Researcher: The target is a cyclophilin TM1367-like domain-containing protein from Nitrososphaerota.

Target sequence: MRKAVSLEFSELHEKVIIELDDSQSPKTVRAIINNLPIKVTVNRWGDELYTDETPVKAGEENAKSVVSLLDVAYWPEGSALCFFYGLTPISKQGKILPYSPVNIIGRIMSKPTANIQEFLKSVEKTHVSNKVPVTLSQL

Starting antibody Fv, numbered sequentially along each chain: VH: EVKLEESGGGLVQPGGSMKLSCVASRFDFPNHWMNWVRQSPEKGLEWVAQIKSRAKDYATHYAESVKGRFTISRDDSKSSVYLQMNNLRAEDTGIYYCTGGHFFNWGQGTLVTVSA VL: DIVMTQAAPSVPVTPGESVSISCRSSKSLLSSSGNNLLYWFLQRPGQSPQLLIYRASNQFSGVPDRFSGSGSGTAFTLRISRVEAEDVGVYYCMQHIEPPYTFGAGTKLELK

The two are predicted to dock like this:
Amino acid sequence: MRKAVSLEFSELHEKVIIELDDSQSPKTVRAIINNLPIKVTVNRWGDELYTDETPVKAGEENAKSVVSLLDVAYWPEGSALCFFYGLTPISKQGKILPYSPVNIIGRIMSKPTANIQEFLKSVEKTHVSNKVPVTLSQL
Amino acid sequence: EVKLEESGGGLVQPGGSMKLSCVASRFDFPNHWMNWVRQSPEKGLEWVAQIKSRAKDYATHYAESVKGRFTISRDDSKSSVYLQMNNLRAEDTGIYYCTGGHFFNWGQGTLVTVSA
Amino acid sequence: DIVMTQAAPSVPVTPGESVSISCRSSKSLLSSSGNNLLYWFLQRPGQSPQLLIYRASNQFSGVPDRFSGSGSGTAFTLRISRVEAEDVGVYYCMQHIEPPYTFGAGTKLELK
Repeated sequence: MRKAVSLEFSELHEKVIIELDDSQSPKTVRAIINNLPIKVTVNRWGDELYTDETPVKAGEENAKSVVSLLDVAYWPEGSALCFFYGLTPISKQGKILPYSPVNIIGRIMSKPTANIQEFLKSVEKTHVSNKVPVTLSQL
Repeated sequence: EVKLEESGGGLVQPGGSMKLSCVASRFDFPNHWMNWVRQSPEKGLEWVAQIKSRAKDYATHYAESVKGRFTISRDDSKSSVYLQMNNLRAEDTGIYYCTGGHFFNWGQGTLVTVSA
Repeated sequence: DIVMTQAAPSVPVTPGESVSISCRSSKSLLSSSGNNLLYWFLQRPGQSPQLLIYRASNQFSGVPDRFSGSGSGTAFTLRISRVEAEDVGVYYCMQHIEPPYTFGAGTKLELK
């Protein structure tokens, strides 16, 4: 099953479309859908954006230690959502490495209005003063 | 760069108590698990305790040698993890390091000496 | 508890040589995610441990390419190609598959 959802950065006036895909992590994707809308804050870690703790509770499900560009994942250790716009600080040899294994739940389907690096910088700037609020919602 | 700084070590008599602190910076502390690891000439590196994040209900785990005597805790608003050590014994002597849940970053350590 | 064994307490080396340090575990370190939860640390004299290799074969950020890890299950190797003087110290393996997390006794790399 595939389902489009929006990730809205209200303070940045950005809206990103994500396609949830239950092929790899069906229990995790179901838990995410059942908790929509999800209101959390986001942080930057290298070229990854990740959220604070969500209300979604799920264990490892086909968890990966290497992810692909534009993957969206659930991080069981932190009960958080992860958005991979590029390399993390621990990445090596061009492979995108999450902090610890993550359940792949979908992909980023749209690009922010600004280019990716300017977008990530705007998240980082807002984070320095306050946490960046985001809402994940059904379309 | 992540930075972990331990403090609170020193000289203490057997049976005494001591509280260690570790402050994290440049690190999203609330979402991460934390550990204490100690080092002595006799036993080498020895994991002591772990505290998980809020997402895991701040669950704690202890090495059997310290269970009932040591308490790990955290204050996310201060990006700090603590180790309360009670009923200290000579074999608790060592350098105490704080480190993250996956041991990526280590502090410089704080020396605890338990001696009469 | 999982016993981590580093059979060699020390390894003498000449700068420029390549060396291997072995570690064995009493139990498989292969997780359900397909990762071997084996870590290698270097402790230089007077310093805290620093991570070199995580999950058996991944170089940690900032670690020179001359350090590499291999192995699976219960047998693991750290290889240091073209050893430099700064590589002197004690190398520890650690398992992270289950508490209590346990370390090997260390292997000291010494200049001849």

Modeller: All structures and changes in binding here are predictions, not measurements.

Researcher: What does heavy-chain H32M do?

Modeller: Predicted binding is stronger, and this variant becomes the working design. In CDR-H1, histidine rests against target Trp75 and Tyr99, whereas methionine keeps only Tyr99. A flexible, nonpolar side chain may suit that aromatic surface better than a polar ring, though the contacts alone don't explain the gain.

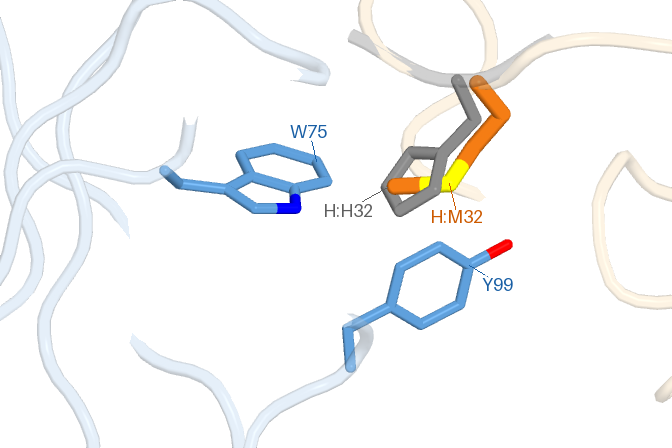
Heavy-chain H32M beside target Trp75 and Tyr99, with the old side chain gray, the new one orange and target residues blue. In every panel, a dashed line is a polar contact in that particular model; the text goes by what most predictions agree on, which may be fewer bonds.

Researcher: And heavy-chain D28N/P30S, in the same loop?

Modeller: Predicted binding is essentially unchanged, so neither edit is kept. Heavy-chain Asp28 lies against target Tyr50 and hydrogen-bonds to it. Asparagine still touches that ring, reaches target Asn43 and bonds to target Asp52 instead. Heavy-chain Pro30 has no lasting contact, and serine only grazes Asp52. Elsewhere, heavy-chain Asn31 gains a hydrogen bond to the target Thr51 backbone while light-chain Asn35 loses its bond to target Ser65, so gains and losses may cancel.

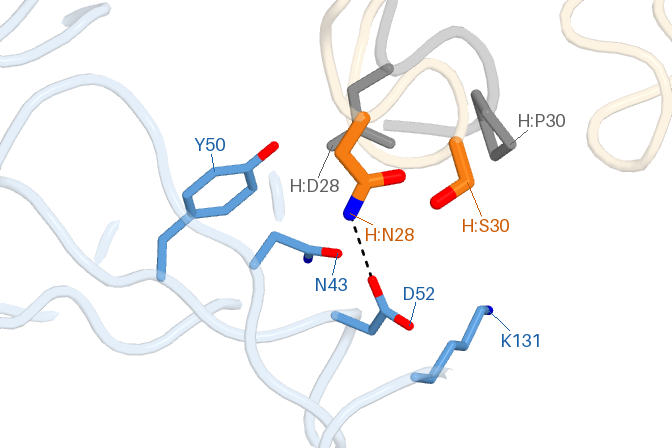
Heavy-chain D28N/P30S with target Asn43, Tyr50 and Asp52.

Researcher: What about heavy-chain N31Y/W33N?

Modeller: Predicted binding is much weaker, and the working design stays. In CDR-H1, heavy-chain Asn31 sits against target Trp75, and heavy-chain Trp33 against target Glu77. The variant has no reliable modelled placement, so its contacts are unknown. Tyrosine might crowd the site, or asparagine might fail to replace tryptophan's broad face.

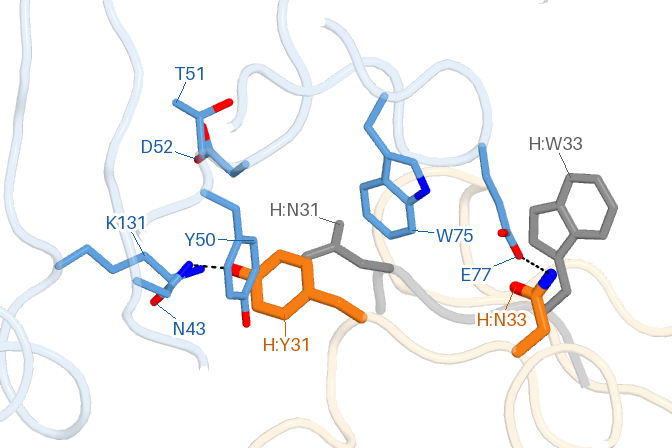
Heavy-chain N31Y/W33N near target Asp52, Trp75 and Glu77.

Researcher: How does heavy-chain F104L fare?

Modeller: It is predicted to destabilize the complex greatly and is dropped. Heavy-chain Phe104, in CDR-H3, nestles against target Ile90 and Tyr99, while the leucine variant cannot be placed with confidence. Leucine is hydrophobic too, which suggests that this patch needs the reach or flat shape of the ring.

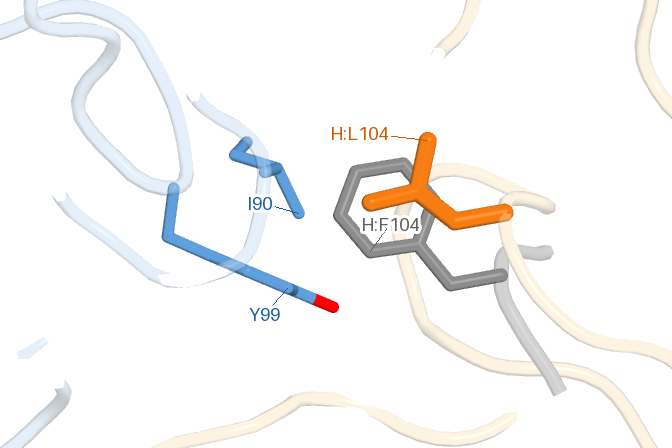
Heavy-chain F104L with target Ile90 and Tyr99.

Researcher: What happens with light-chain N35D/N36S, in CDR-L1?

Modeller: Predicted binding is improved, and both edits join the working design. Light-chain Asp35 hydrogen-bonds to target Ser65 as the asparagine does, and neither residue at light-chain position 36 consistently meets the target. Light-chain Ser33 now touches target Pro101. Heavy-chain Asn31 gains a hydrogen bond to target Asp52, although heavy-chain Asp28 comes near that same negative charge and heavy-chain His102 loses contact with target Ser100. A carboxylate may accept the Ser65 hydrogen bond more strongly, or the loop may settle differently; neither edit can be credited alone.

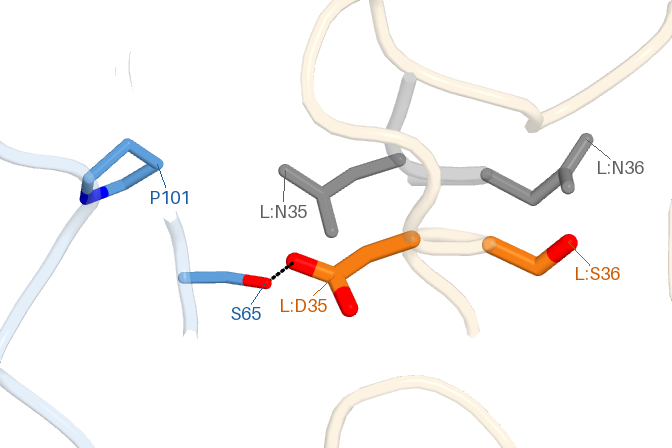
Light-chain N35D/N36S with target Ser65 and Pro101.

Researcher: Suppose heavy-chain F104L is paired with light-chain R55Y?

Modeller: Predicted binding is sharply reduced, so the pair is set aside. In the working design, light-chain Arg55 of CDR-L2 only brushes target Ser65, Ile90, Leu97 and Pro98. The variant yields no dependable structure. Removing the heavy-chain Phe104 ring from target Ile90 and Tyr99 could account for the loss by itself, so this says little about tyrosine.

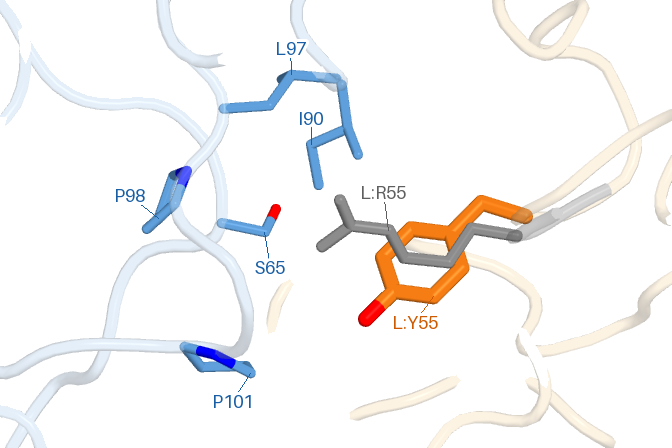
Light-chain R55Y, overlaid on the earlier design's pose, near target Ser65, Ile90, Leu97 and Pro98.

Researcher: What does heavy-chain N31Q/H102N give?

Modeller: Far weaker predicted binding, and neither edit is retained. Beforehand, heavy-chain Asn31 hydrogen-bonds to target Asp52, while heavy-chain His102 in CDR-H3 bonds to target Glu77 and leans on target Tyr99. The new contacts are too uncertain to describe. Glutamine may be too long for its site, or asparagine unable to do both of histidine's jobs.

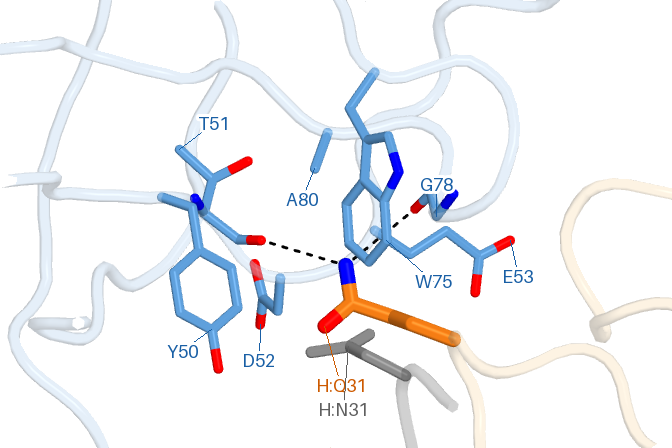
Heavy-chain N31Q among target Tyr50, Asp52 and Trp75.

Researcher: And heavy-chain D28N/H102N?

Modeller: This variant is predicted to destabilize the complex severely, so the working design stands. There, heavy-chain Asp28 holds target Tyr50 and forms a salt bridge with target Lys131, which a neutral amide cannot do. No trustworthy pose emerges for the variant. Since D28N is tolerated alongside P30S in an earlier design, suspicion falls more on removing heavy-chain His102 from target Glu77 and Tyr99.

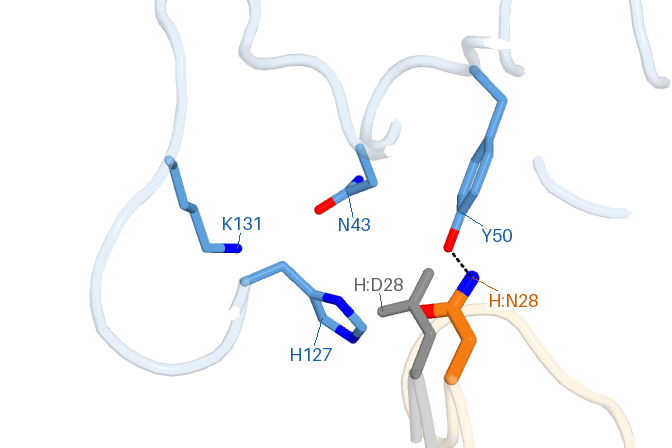
Heavy-chain D28N with target Asn43, Tyr50 and Lys131.

Researcher: What about heavy-chain H102V alone?

Modeller: Predicted binding is much weaker, and histidine stays. Here the loss traces to this position, even though the variant's placement is unresolved. Valine's short, branched side chain cannot hydrogen-bond to target Glu77 and offers target Tyr99 no ring. The site probably favors a polar group and a ring together, which also fits the asparagine variants.

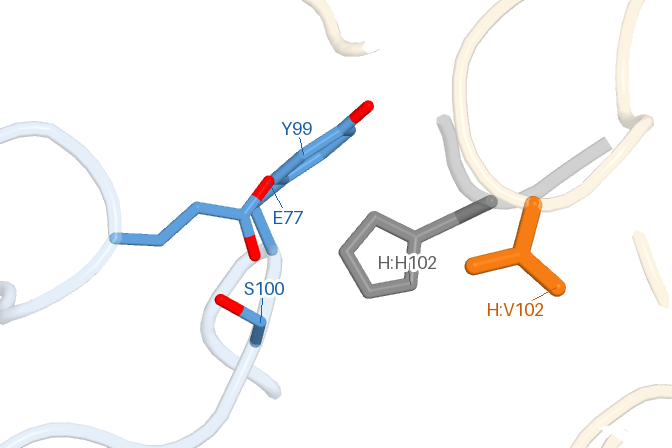
Heavy-chain H102V, superimposed on the earlier design's pose, with target Glu77, Tyr99 and Ser100.

Researcher: How about heavy-chain D28L with light-chain N58W?

Modeller: Predicted binding is reduced, and both are left out. Leucine spreads over target Trp45, Tyr50, Trp75 and Tyr99, but gives up aspartate's hydrogen bond to Tyr50 and salt bridge to target Lys131. In CDR-L2, asparagine skims target Leu97, whereas tryptophan presses on it and on target Val66.

Elsewhere, heavy-chain Asn31 trades its bond to target Asp52 for contact with Trp75, heavy-chain Ser53 bonds to the target Glu77 backbone, and heavy-chain His102 regains target Ser100. Light-chain Ser33 leaves target Pro101, and light-chain Tyr54 loses its bond to the target Ile90 backbone. The added hydrophobic contact apparently fails to repay the lost polar interactions.

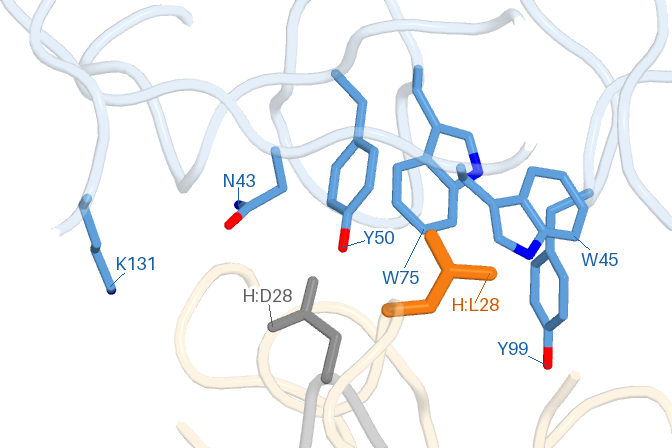
Heavy-chain D28L among target Trp45, Tyr50, Trp75, Tyr99 and Lys131.

Researcher: What comes of heavy-chain N31S/S53N?

Modeller: The pair is predicted to stabilize the complex and enters the working design. In CDR-H2, heavy-chain Ser53 hardly reaches target Glu77, but the longer asparagine hydrogen-bonds to its backbone. Heavy-chain Ser31 sits against target Trp75 in place of the old bond to target Asp52, and heavy-chain Asp28 is no longer close to Asp52. The new backbone bond and eased charge repulsion could both help, though the edits' shares can't be separated.

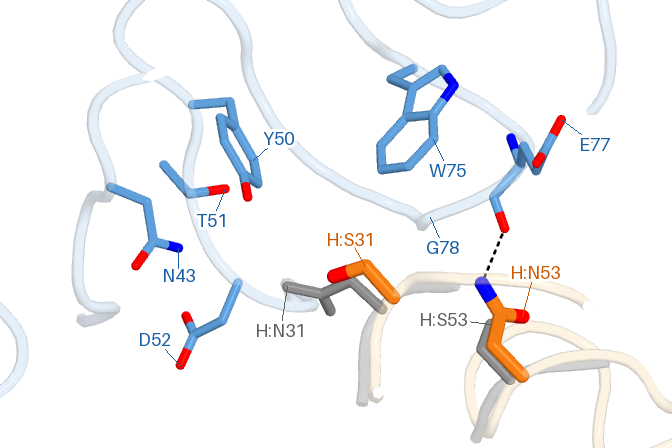
Heavy-chain N31S/S53N with target Asp52, Trp75 and Glu77.

Researcher: And heavy-chain W33H/A55Y?

Modeller: Predicted binding is greatly reduced, so neither carries forward. Heavy-chain Trp33 covers target Glu77, and heavy-chain Ala55 in CDR-H2 fits against target Glu53 and Gly78. With no credible arrangement for the variant, the cause is uncertain: histidine may cover too little, or tyrosine may be too bulky for alanine's place.

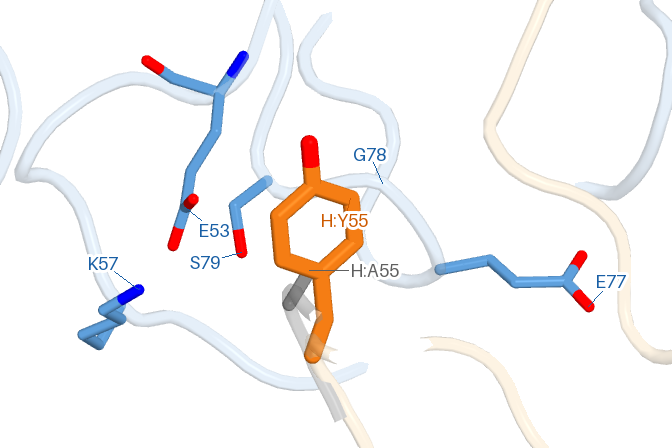
Heavy-chain A55Y near target Glu53, Glu77 and Gly78.

Researcher: What does heavy-chain D28W/A55Q do?

Modeller: It makes predicted binding far weaker and is discarded. Tryptophan contacts target Tyr50 and Tyr99 but lacks aspartate's hydrogen bond to Tyr50. Glutamine keeps alanine's contacts with target Glu53 and Gly78 and adds a bond to the Gly78 backbone. Heavy-chain His102 picks up target Ser100, while heavy-chain Lys56 comes away from target Glu77. As with leucine, a hydrophobic residue may suit heavy-chain position 28 poorly, but the contacts don't explain so large a drop.

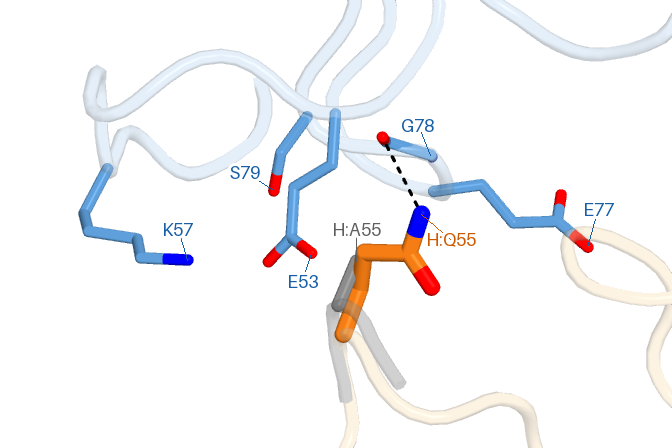
Heavy-chain A55Q near target Glu53, Glu77 and Gly78.

Researcher: What about heavy-chain N53M with light-chain D35N?

Modeller: Together they are predicted to destabilize the complex markedly, leaving the working design as it is. Methionine touches target Glu77 but loses the hydrogen bond to its backbone. Light-chain Asn35 still bonds to target Ser65, now without a charge. Light-chain Tyr54 loses its bond to the target Ile90 backbone, while light-chain Ser61 bonds to the target Pro89 backbone and heavy-chain His102 meets target Ser100. Each edit removes part of an earlier favorable pair, so either may contribute.

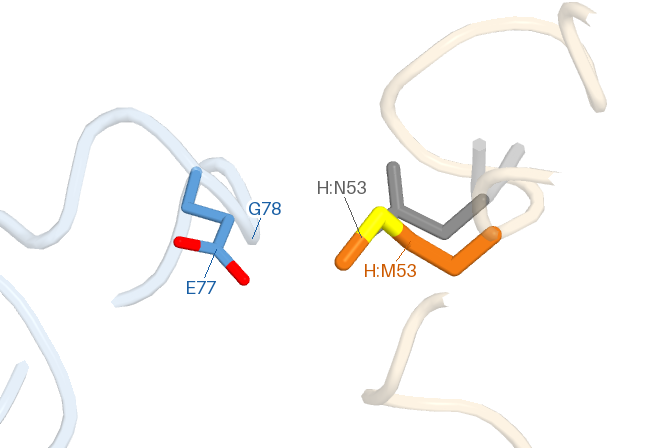
Heavy-chain N53M with target Glu77 and Gly78.

Researcher: Which design is best overall?

Modeller: The one carrying heavy-chain N31S/H32M/S53N and light-chain N35D/N36S. Its predicted binding is much stronger than the starting design's, with moderate confidence in the modelled interface.

Its sequence: VH: EVKLEESGGGLVQPGGSMKLSCVASRFDFPSMWMNWVRQSPEKGLEWVAQIKNRAKDYATHYAESVKGRFTISRDDSKSSVYLQMNNLRAEDTGIYYCTGGHFFNWGQGTLVTVSA VL: DIVMTQAAPSVPVTPGESVSISCRSSKSLLSSSGDSLLYWFLQRPGQSPQLLIYRASNQFSGVPDRFSGSGSGTAFTLRISRVEAEDVGVYYCMQHIEPPYTFGAGTKLELK

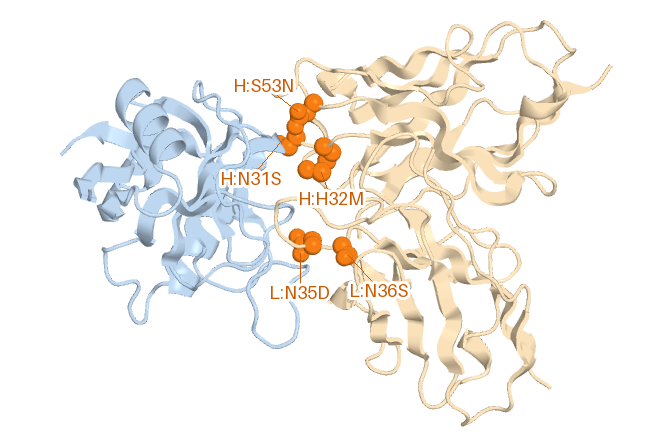
The whole final complex, with the target pale blue, the binder pale orange and side chains that differ from the start as orange spheres.

Researcher: So what does this target want from a binder?

Modeller: The predictions favor rings in CDR-H3: heavy-chain Phe104 against target Ile90 and Tyr99, and heavy-chain His102 touching Tyr99 while hydrogen-bonding to target Glu77. They also prefer flexible, nonpolar heavy-chain Met32 beside Tyr99. Single edits support these choices.

The remaining evidence comes from paired edits and is less certain. On the heavy chain, it favors polar Asp28 bonding to target Tyr50, small Ser31 by target Trp75, broad Trp33 over target Glu77, the Asn53 amide reaching that glutamate's backbone, and compact Ala55 by target Gly78. On the light chain, it favors acidic Asp35 at target Ser65, accompanied by light-chain Ser36.

The predictions argue against replacing the interface rings with smaller side chains, or trading hydrogen bonds for hydrophobic bulk at heavy-chain positions 28 and 53, even when the larger residue touches more of the target.